Sequence variants of a nanobody against ribosomal protein bS6

The target was small ribosomal subunit protein bS6 from Planctomycetota: MALNVYEGMFILDSGRYARDPEGVAAQVNKLVTDAGGEILVSRQWEERRLAYPIKGQRKGLYWLMYFRLDSLQLAELNRQFDLYDANIRNLFIKIDPRIVDELVKHAEAGPAAMADRQLPDLEEDEEGTEEDYEEDEE

The starting binder was a nanobody: QGQLVESGGGLVQPGGSLRLSCADAGDTFSVLQMAWYRQAPGKERELVARINGWGGIKYADFVKGRFTISRDNAKSTLYLQMNSLKPEDTAMYYCARRLSFVLPTDYWGQGTRVTVSA

Here is the predicted structure of the unmutated complex.
């Protein structure tokens, strides 16, 4: 229906990435391009401690992507990422076309190049950790 | 640029309840972090509750289980259910939303007034 630019934030399995960074990055990119997407920027953003363990992981690698995609393909793209085991979580948002160039330039510069800008507010959830945490007895 | 519209404020007696709503009238509902803040006269604006894009929730300590934040993605609406209201909760209540994951800018609504008095 409409080609939009999306900002994607992924939380990837940092252990899988450490063992095969090129392979994990390639698969993340491939899922987007297989859906007909055009990648503008795709890169590691930062590693952060998760607010609660997910699949036994206490850390996650935050991965940032800007890509152009037909809006009708977004639901299927989400489903494909849900099936990818190195992908812990992902969210996509539609970006206002007027700020796309600034965001892409910022993303290409990376978080370390932002000495005078505040780092992104990458989500951490304190309440869920206390109540949802279960020990694996098996 | 989206537009945030708060509603549901009013005058209520101590111990009463109100439900605040924040409609995101933009053309795309955002899964970004959204939050409720409040500001009493002569005081700084303070966080009441936030909900992140993954559904994680955090409340300010003064809430102590009295308020519940929630989001209805189908209606593009953020809610704050306020119970057991106290005179100290009297303030202007604001809805806020992030513009992107990486830029730190928040977008704010105009606010809805809550007055708790006997």
């Amino acid at each position: 229906m409409a080609l939009n630019v999306y900002e994607g934030m992924f939380i990837l399995d940092s252990g899988r990435y450490a063992r095969d960074p090129e392979g994990v990055a390639a698969q993340v990119n491939k899922l987007v391009t297989d859906a007909g997407g055009e990648i503008l920027v795709s890169r590691q953003w930062e590693e952060r401690r998760l607010a609660y363990p997910i699949k036994g992981q206490r850390k996650g690698l935050y991965w940032l992507m800007y890509f152009r995609l037909d809006s009708l393909q977004l639901a299927e793209l989400n489903r494909q990422f849900d099936l990818y085991d190195a992908n812990i979580r992902n969210l996509f948002i539609k970006i206002d076309p007027r700020i796309v160039d600034e965001l892409v330039k910022h993303a290409e510069a990376g978080p370390a190049a932002m000495a005078d800008r505040q780092l992104p507010d990458l989500e951490e959830d304190e309440e869920g950790t206390e109540e949802d945490y279960e020990e694996d007895e098996e | 640029q989206g537009q945030l519209v708060e509603s549901g404020g009013g005058l209520v007696q101590p111990g009463g309840s109100l439900r605040l709503s924040c409609a995101d009238a933009g053309d795309t509902f955002s899964v970004l972090q959204m939050a409720w803040y409040r500001q009493a006269p002569g005081k700084e604006r303070e966080l009441v509750a936030r909900i992140n894009g993954w559904g994680g929730i955090k409340y300010a300590d003064f809430v102590k289980g009295r308020f519940t934040i929630s989001r209805d993605n189908a209606k593009s609406t953020l809610y704050l259910q306020m119970n057991s209201l106290k005179p100290e909760d009297t303030a202007m209540y604001y809805c806020a939303r992030r513009l992107s994951f990486v830029l730190p800018t928040d977008y704010w609504g105009q606010g809805t007034r809550v007055t708790v008095s006997a």

The site included target strands (around Glu7, Trp45, Leu64 and Arg89 to Lys94), a helix (Glu102 to Ala107) and a loop (Met114 to Glu123). Numbering is sequential along each chain and follows no antibody scheme. All structures and binding effects came from computation, and none was measured. Each round mutated the incumbent, the best design up to that point.

Round 1. Gly53Ala in CDR2 left predicted affinity about the same. The starting design had no reliable pose for comparison, but the added methyl group only grazed target Leu91 and Pro120, perhaps too lightly to matter. The start remained the incumbent.

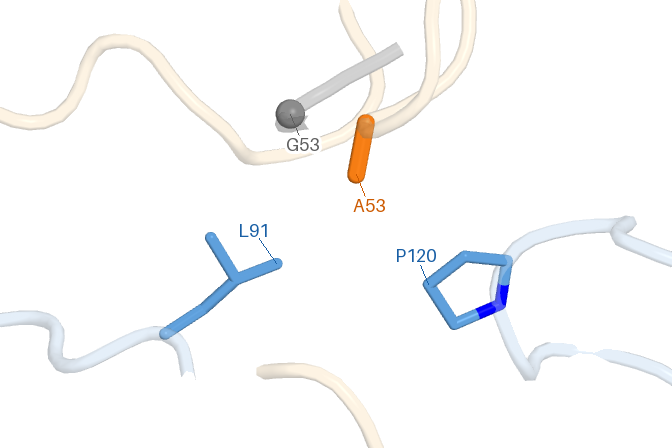
Gly53Ala beside target Leu91 and Pro120, with the old residue gray, the new one orange and the target residues blue. The close-ups each come from a single predicted structure, whose polar contacts are dashed; the description keeps to bonds found in a majority of the models.

Round 2. Phe101Tyr with Val102Pro in CDR3 gave a poorer predicted binder and was dropped. Neither design could be placed confidently on the target, so contacts could not show whether the added hydroxyl or the rigid proline was responsible.

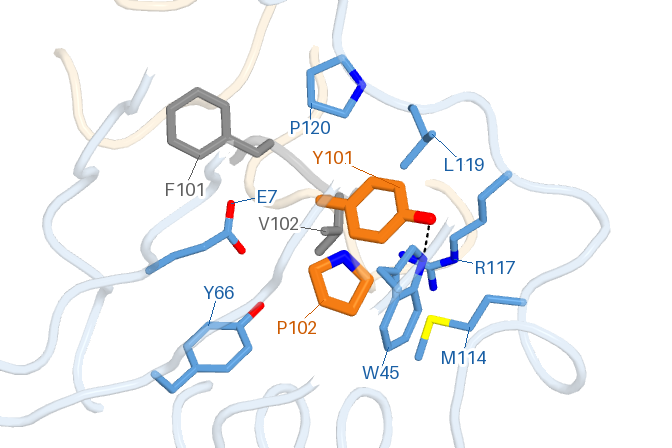
Phe101Tyr and Val102Pro, with target residues including Glu7, Trp45 and Pro120.

Round 3. Phe101Asp with Leu103Met, also in CDR3, scored below the incumbent. Trading an aromatic ring for a charge may have been costly, but the binding geometry was again unresolved.

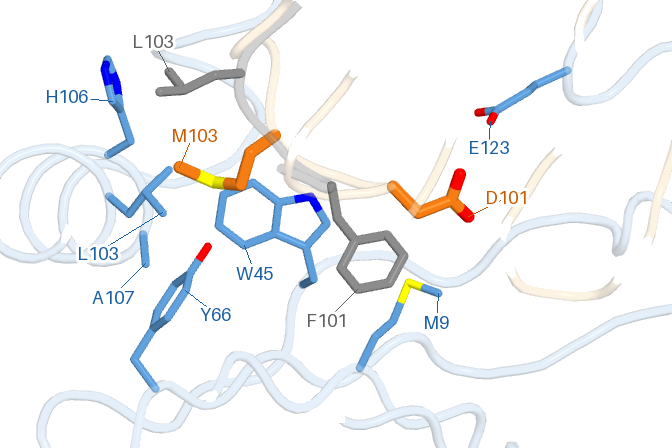
Phe101Asp and Leu103Met, with target residues including Met9, Trp45 and His106.

Round 4. With Asn52Ser in CDR2 and Val102Ile in CDR3, predicted affinity increased greatly, and the variant became the incumbent. A well-defined pose emerged. Binder Ser52 lay against target Pro120 and hydrogen-bonded to the backbone of target Asp121. Binder Ile102 nestled among target Trp45, Leu64, Leu103, His106 and Ala107. A compact hydroxyl plausibly suited the loop, and an extra carbon the largely hydrophobic patch, although the two contributions were not separated.

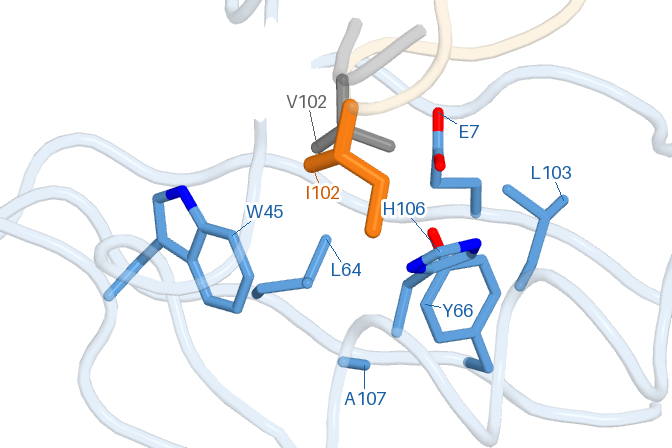
Val102Ile among target residues including Trp45, Leu64, Leu103, His106 and Ala107.

Round 5. Leu99Val in CDR3 was predicted to destabilize the complex and was not kept. Leucine had brushed target Ile95 and Ile99, whereas the shorter valine made no lasting contact. Binder Val31 gained packing with target Ile93, but the salt bridge from binder Arg50 to target Asp121 disappeared, along with some CDR2 packing. This suggested that leucine helped position other parts of the binder.

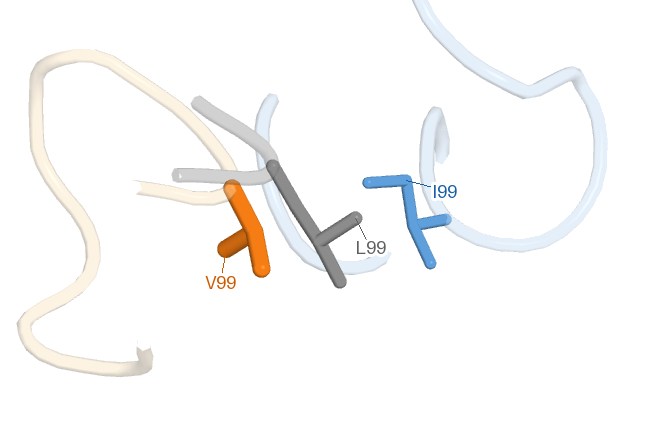
Leu99Val beside target Ile99.

Round 6. Ser52Asn with Pro104Met in CDR3 scored far below the incumbent. Serine had engaged target Pro120 and Asp121, and proline had skimmed target Asp116, but the variant had no dependable pose. This fitted a need for serine at position 52, though losing proline's backbone restraint could also have contributed.

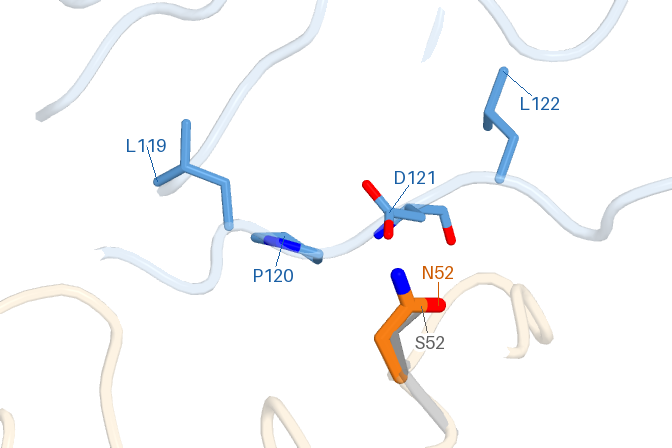
Ser52Asn laid onto the incumbent's pose, beside target Leu119 to Leu122.

Round 7. The CDR1 variant Val31Asn was predicted to bind more tightly and took over as incumbent. Valine had rested against target Leu91. Asparagine kept that contact, reached target Phe92 and hydrogen-bonded to its backbone, apparently exploiting a strand edge where valine offered no polar partner. Nearby, binder Asp27 gained contact with target Lys94, while binder Thr28 met target Ile93 and bonded to the Lys94 backbone.

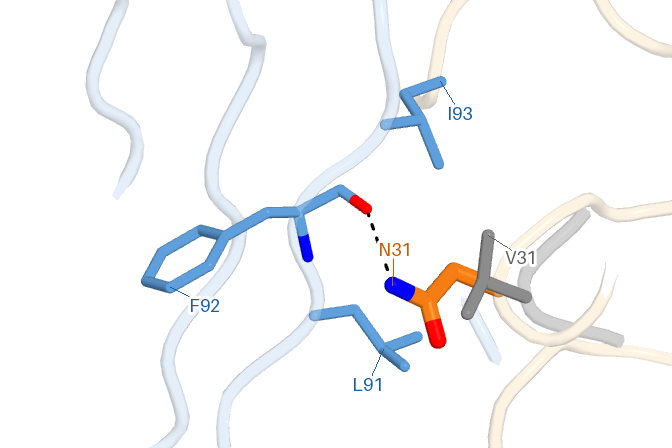
Val31Asn beside target Leu91, Phe92 and Ile93.

Round 8. Leu32Ser in CDR1 with Thr105Leu in CDR3 produced a better predicted binder, and both were carried forward. Serine only grazed target Ile93, against which leucine had packed. Binder Leu105 lightly touched target Ile99, whereas threonine had lacked a stable partner. Binder Phe101 gained contact with target Gly8, but binder Thr28 lost its hydrogen bond. These mixed changes did not clearly explain the gain.

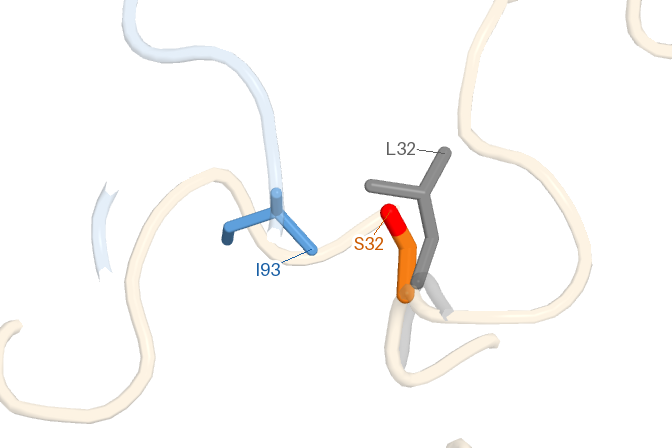
Leu32Ser beside target Ile93.

Round 9. After Trp54Ala in CDR2 and Phe101Asn in CDR3, predicted affinity decreased sharply. Tryptophan had bridged target Met9, Ile11, Tyr62, Arg89 to Leu91 and Pro120 to Glu123, while alanine held no steady contact. Phenylalanine had covered target Glu7, Gly8, Met9, Leu91, Ile93 and Pro120, while asparagine retained only the hydrogen bond from its backbone to Glu7. The binder adopted a different pose, probably because two large aromatic anchors had gone at once.

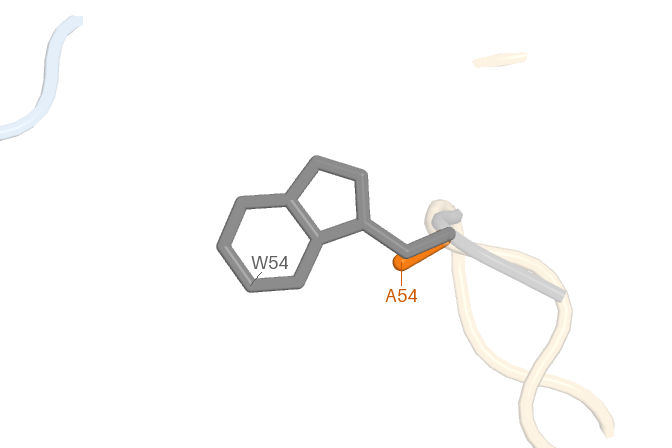
Trp54Ala with the old binder laid onto the new pose, where no target residue is near enough to draw.

Round 10. Phe101Trp alone was predicted to make the nanobody bind more weakly, so phenylalanine stayed. Tryptophan kept the same partners and added a backbone hydrogen bond with target Gln118, and binder Ile102 gained packing with target Tyr66 and Leu103. The contacts did not account for the decline, though the larger ring may have fitted with some strain.

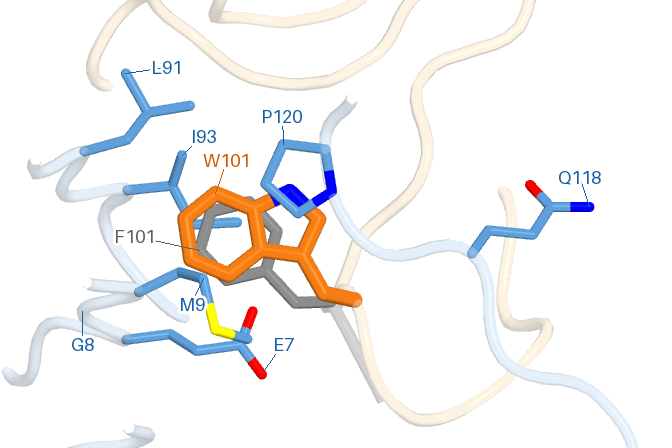
Phe101Trp among target residues including Glu7, Met9, Leu91, Ile93 and Gln118.

Round 11. Ser32Asp in CDR1 with Ser100Leu in CDR3 made a much poorer predicted binder, with no trustworthy pose. Binder Ser100 had hydrogen-bonded to target Glu7 and touched target Leu103, and a leucine side chain could not supply that bond. Aspartate, meanwhile, put a charge where serine had bordered the nonpolar target Ile93. Either change could have been responsible.

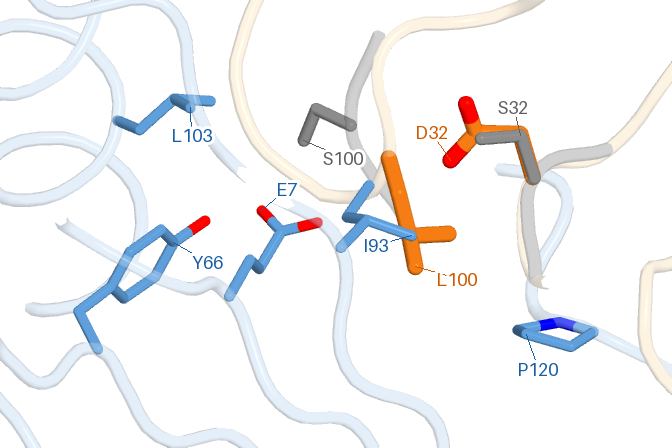
Ser32Asp and Ser100Leu laid onto the incumbent's pose, near target Glu7, Ile93 and Leu103.

Round 12. Asn31Gln was predicted to stabilize the complex and gave the next incumbent. Glutamine preserved the contact with target Leu91 and the hydrogen bond to the backbone of target Phe92. It also packed against Phe92, which asparagine had by then ceased to do, and binder Thr28 recovered its bond to target Lys94. The extra methylene may have let the amide reach its partner while CDR1 settled along the strand.

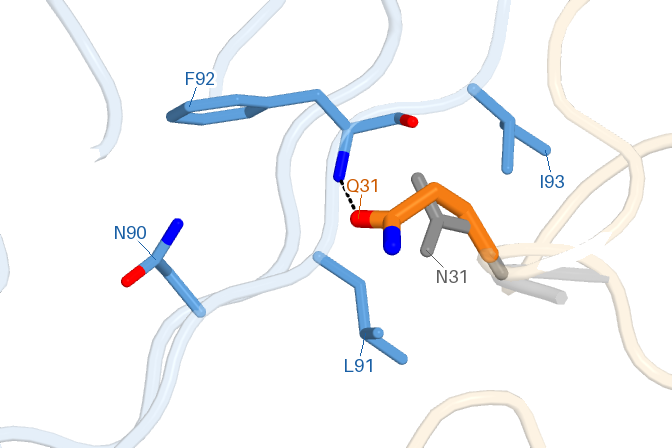
Asn31Gln beside target Asn90 to Ile93.

Round 13. Phe101Asn with Leu103Ile scored far below the incumbent. Asparagine again kept only its backbone bond to target Glu7. The pose shifted, and isoleucine spread from leucine's place on the helix to target Trp45, Leu64, Tyr66 and Met114. Other CDR3 residues gained contacts too, but binder Asp27 and Thr28 lost packing along the strand. As in round 9, removal of the phenyl ring was a likely cause, though it was not isolated.

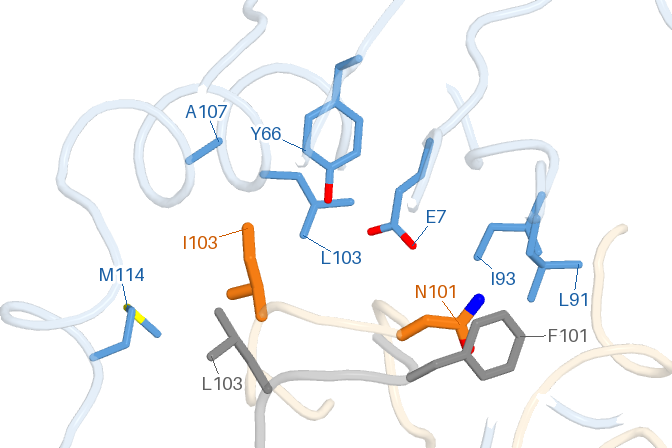
Phe101Asn and Leu103Ile with the old binder laid onto the new pose, near target Glu7, Tyr66, Leu91 and Met114.

Round 14. With Gln31Trp, the nanobody was predicted to bind much more weakly. Tryptophan still touched target Leu91 but lost both the packing and the hydrogen bond with target Phe92, and binder Thr28 let go of target Ile93 and Lys94. A bulky ring seemed unable to stand in for a flexible amide here.

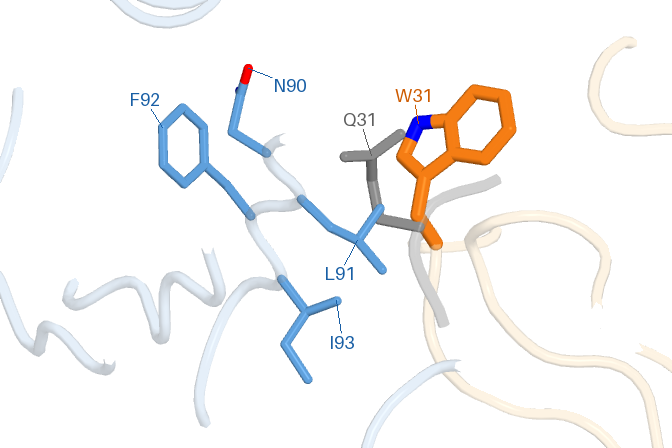
Gln31Trp beside target Asn90 to Ile93.

Round 15. Together, Ser32Glu and Trp54Leu were predicted to destabilize the complex severely. Glutamate packed against target Ile93, but leucine retained only target Arg89, Leu91 and Leu122 from tryptophan's broad footprint. The hydrogen bond to target Asn90 vanished, and one formed from leucine's backbone to target Tyr52. In the shifted pose, binder Gln33 and Ser52 lost their bonds to the target loop. Hydrophobicity alone probably could not replace the indole, although the added charge may have shared the blame.

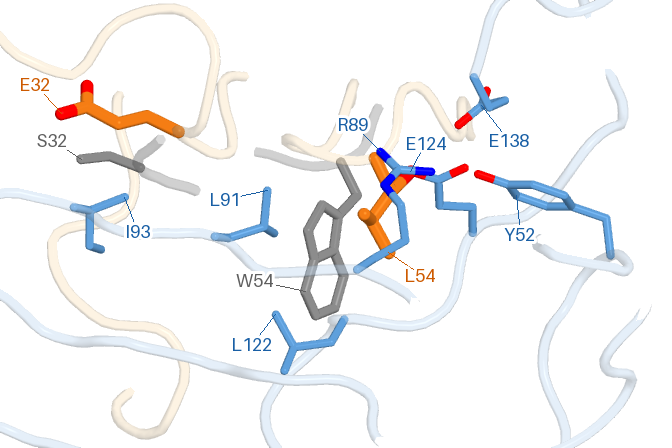
Ser32Glu and Trp54Leu, with target residues including Tyr52, Arg89, Leu91, Ile93 and Leu122.

Round 16. Predicted affinity decreased with Ser52Asp and Leu99Val, leaving the incumbent in place. Aspartate merely skimmed target Asp121, giving up serine's hydrogen bond and its packing with target Pro120, perhaps through repulsion between the two acids. Binder Trp54 and Gly56 also lost contacts. Valine kept leucine's light contacts, but it had scored below leucine in round 5 and could have contributed here.

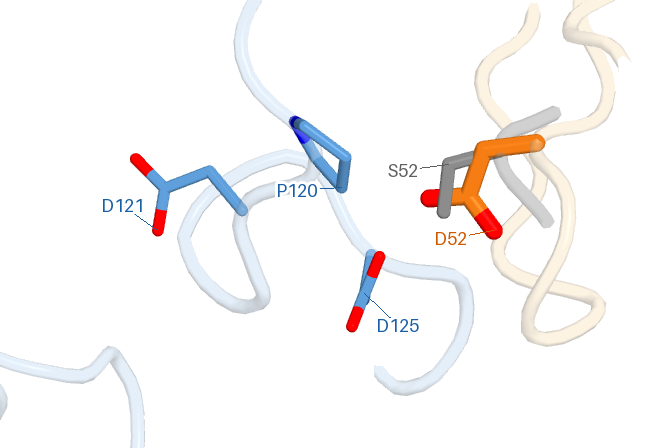
Ser52Asp beside target Pro120, Asp121 and Asp125.

The best design overall came from round 12. It carried Val31Gln, Leu32Ser, Asn52Ser, Val102Ile and Thr105Leu, had a confidently modelled interface, and was predicted to bind far more tightly than the start.

Its sequence was: QGQLVESGGGLVQPGGSLRLSCADAGDTFSQSQMAWYRQAPGKERELVARISGWGGIKYADFVKGRFTISRDNAKSTLYLQMNSLKPEDTAMYYCARRLSFILPLDYWGQGTRVTVSA

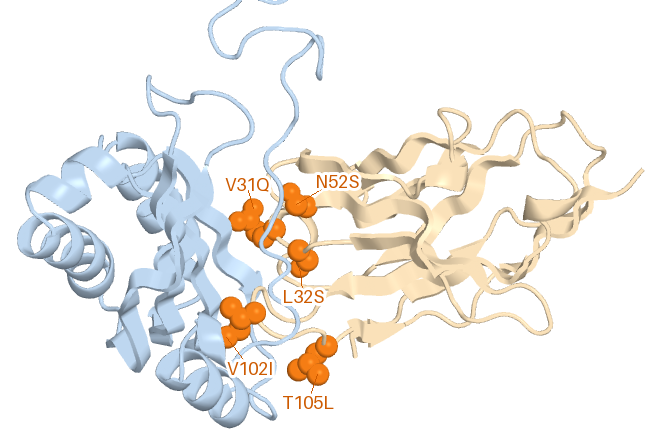
The final complex, with the target pale blue, the binder pale orange and side chains that differ from the start as orange spheres.

For this target, the predictions favored two aromatic anchors flanked by polar contacts. Binder Trp54 and Phe101 each bridged target Met9 and Leu91 in the strands and Pro120 in the loop. Aliphatic side chains at binder positions 102 and 103 covered the helix, with Ile102 also reaching target Trp45 and Leu64. Position 31 did best with an amide, preferably glutamine, bonding to the backbone of target Phe92. Small hydroxyl side chains at binder positions 52 and 100 appeared to suit target Asp121 and Glu7, respectively. Salt bridges from binder Asp27 to target Lys94 and from binder Arg50 to target Asp121 supported the modelled interface, though neither binder residue was varied.

The predictions disfavored tryptophan at binder position 31 or 101 and valine at 99. On the less certain evidence of paired mutations, they also argued against removing either aromatic anchor, replacing Ser52 or Ser100, or putting an acidic side chain at position 32.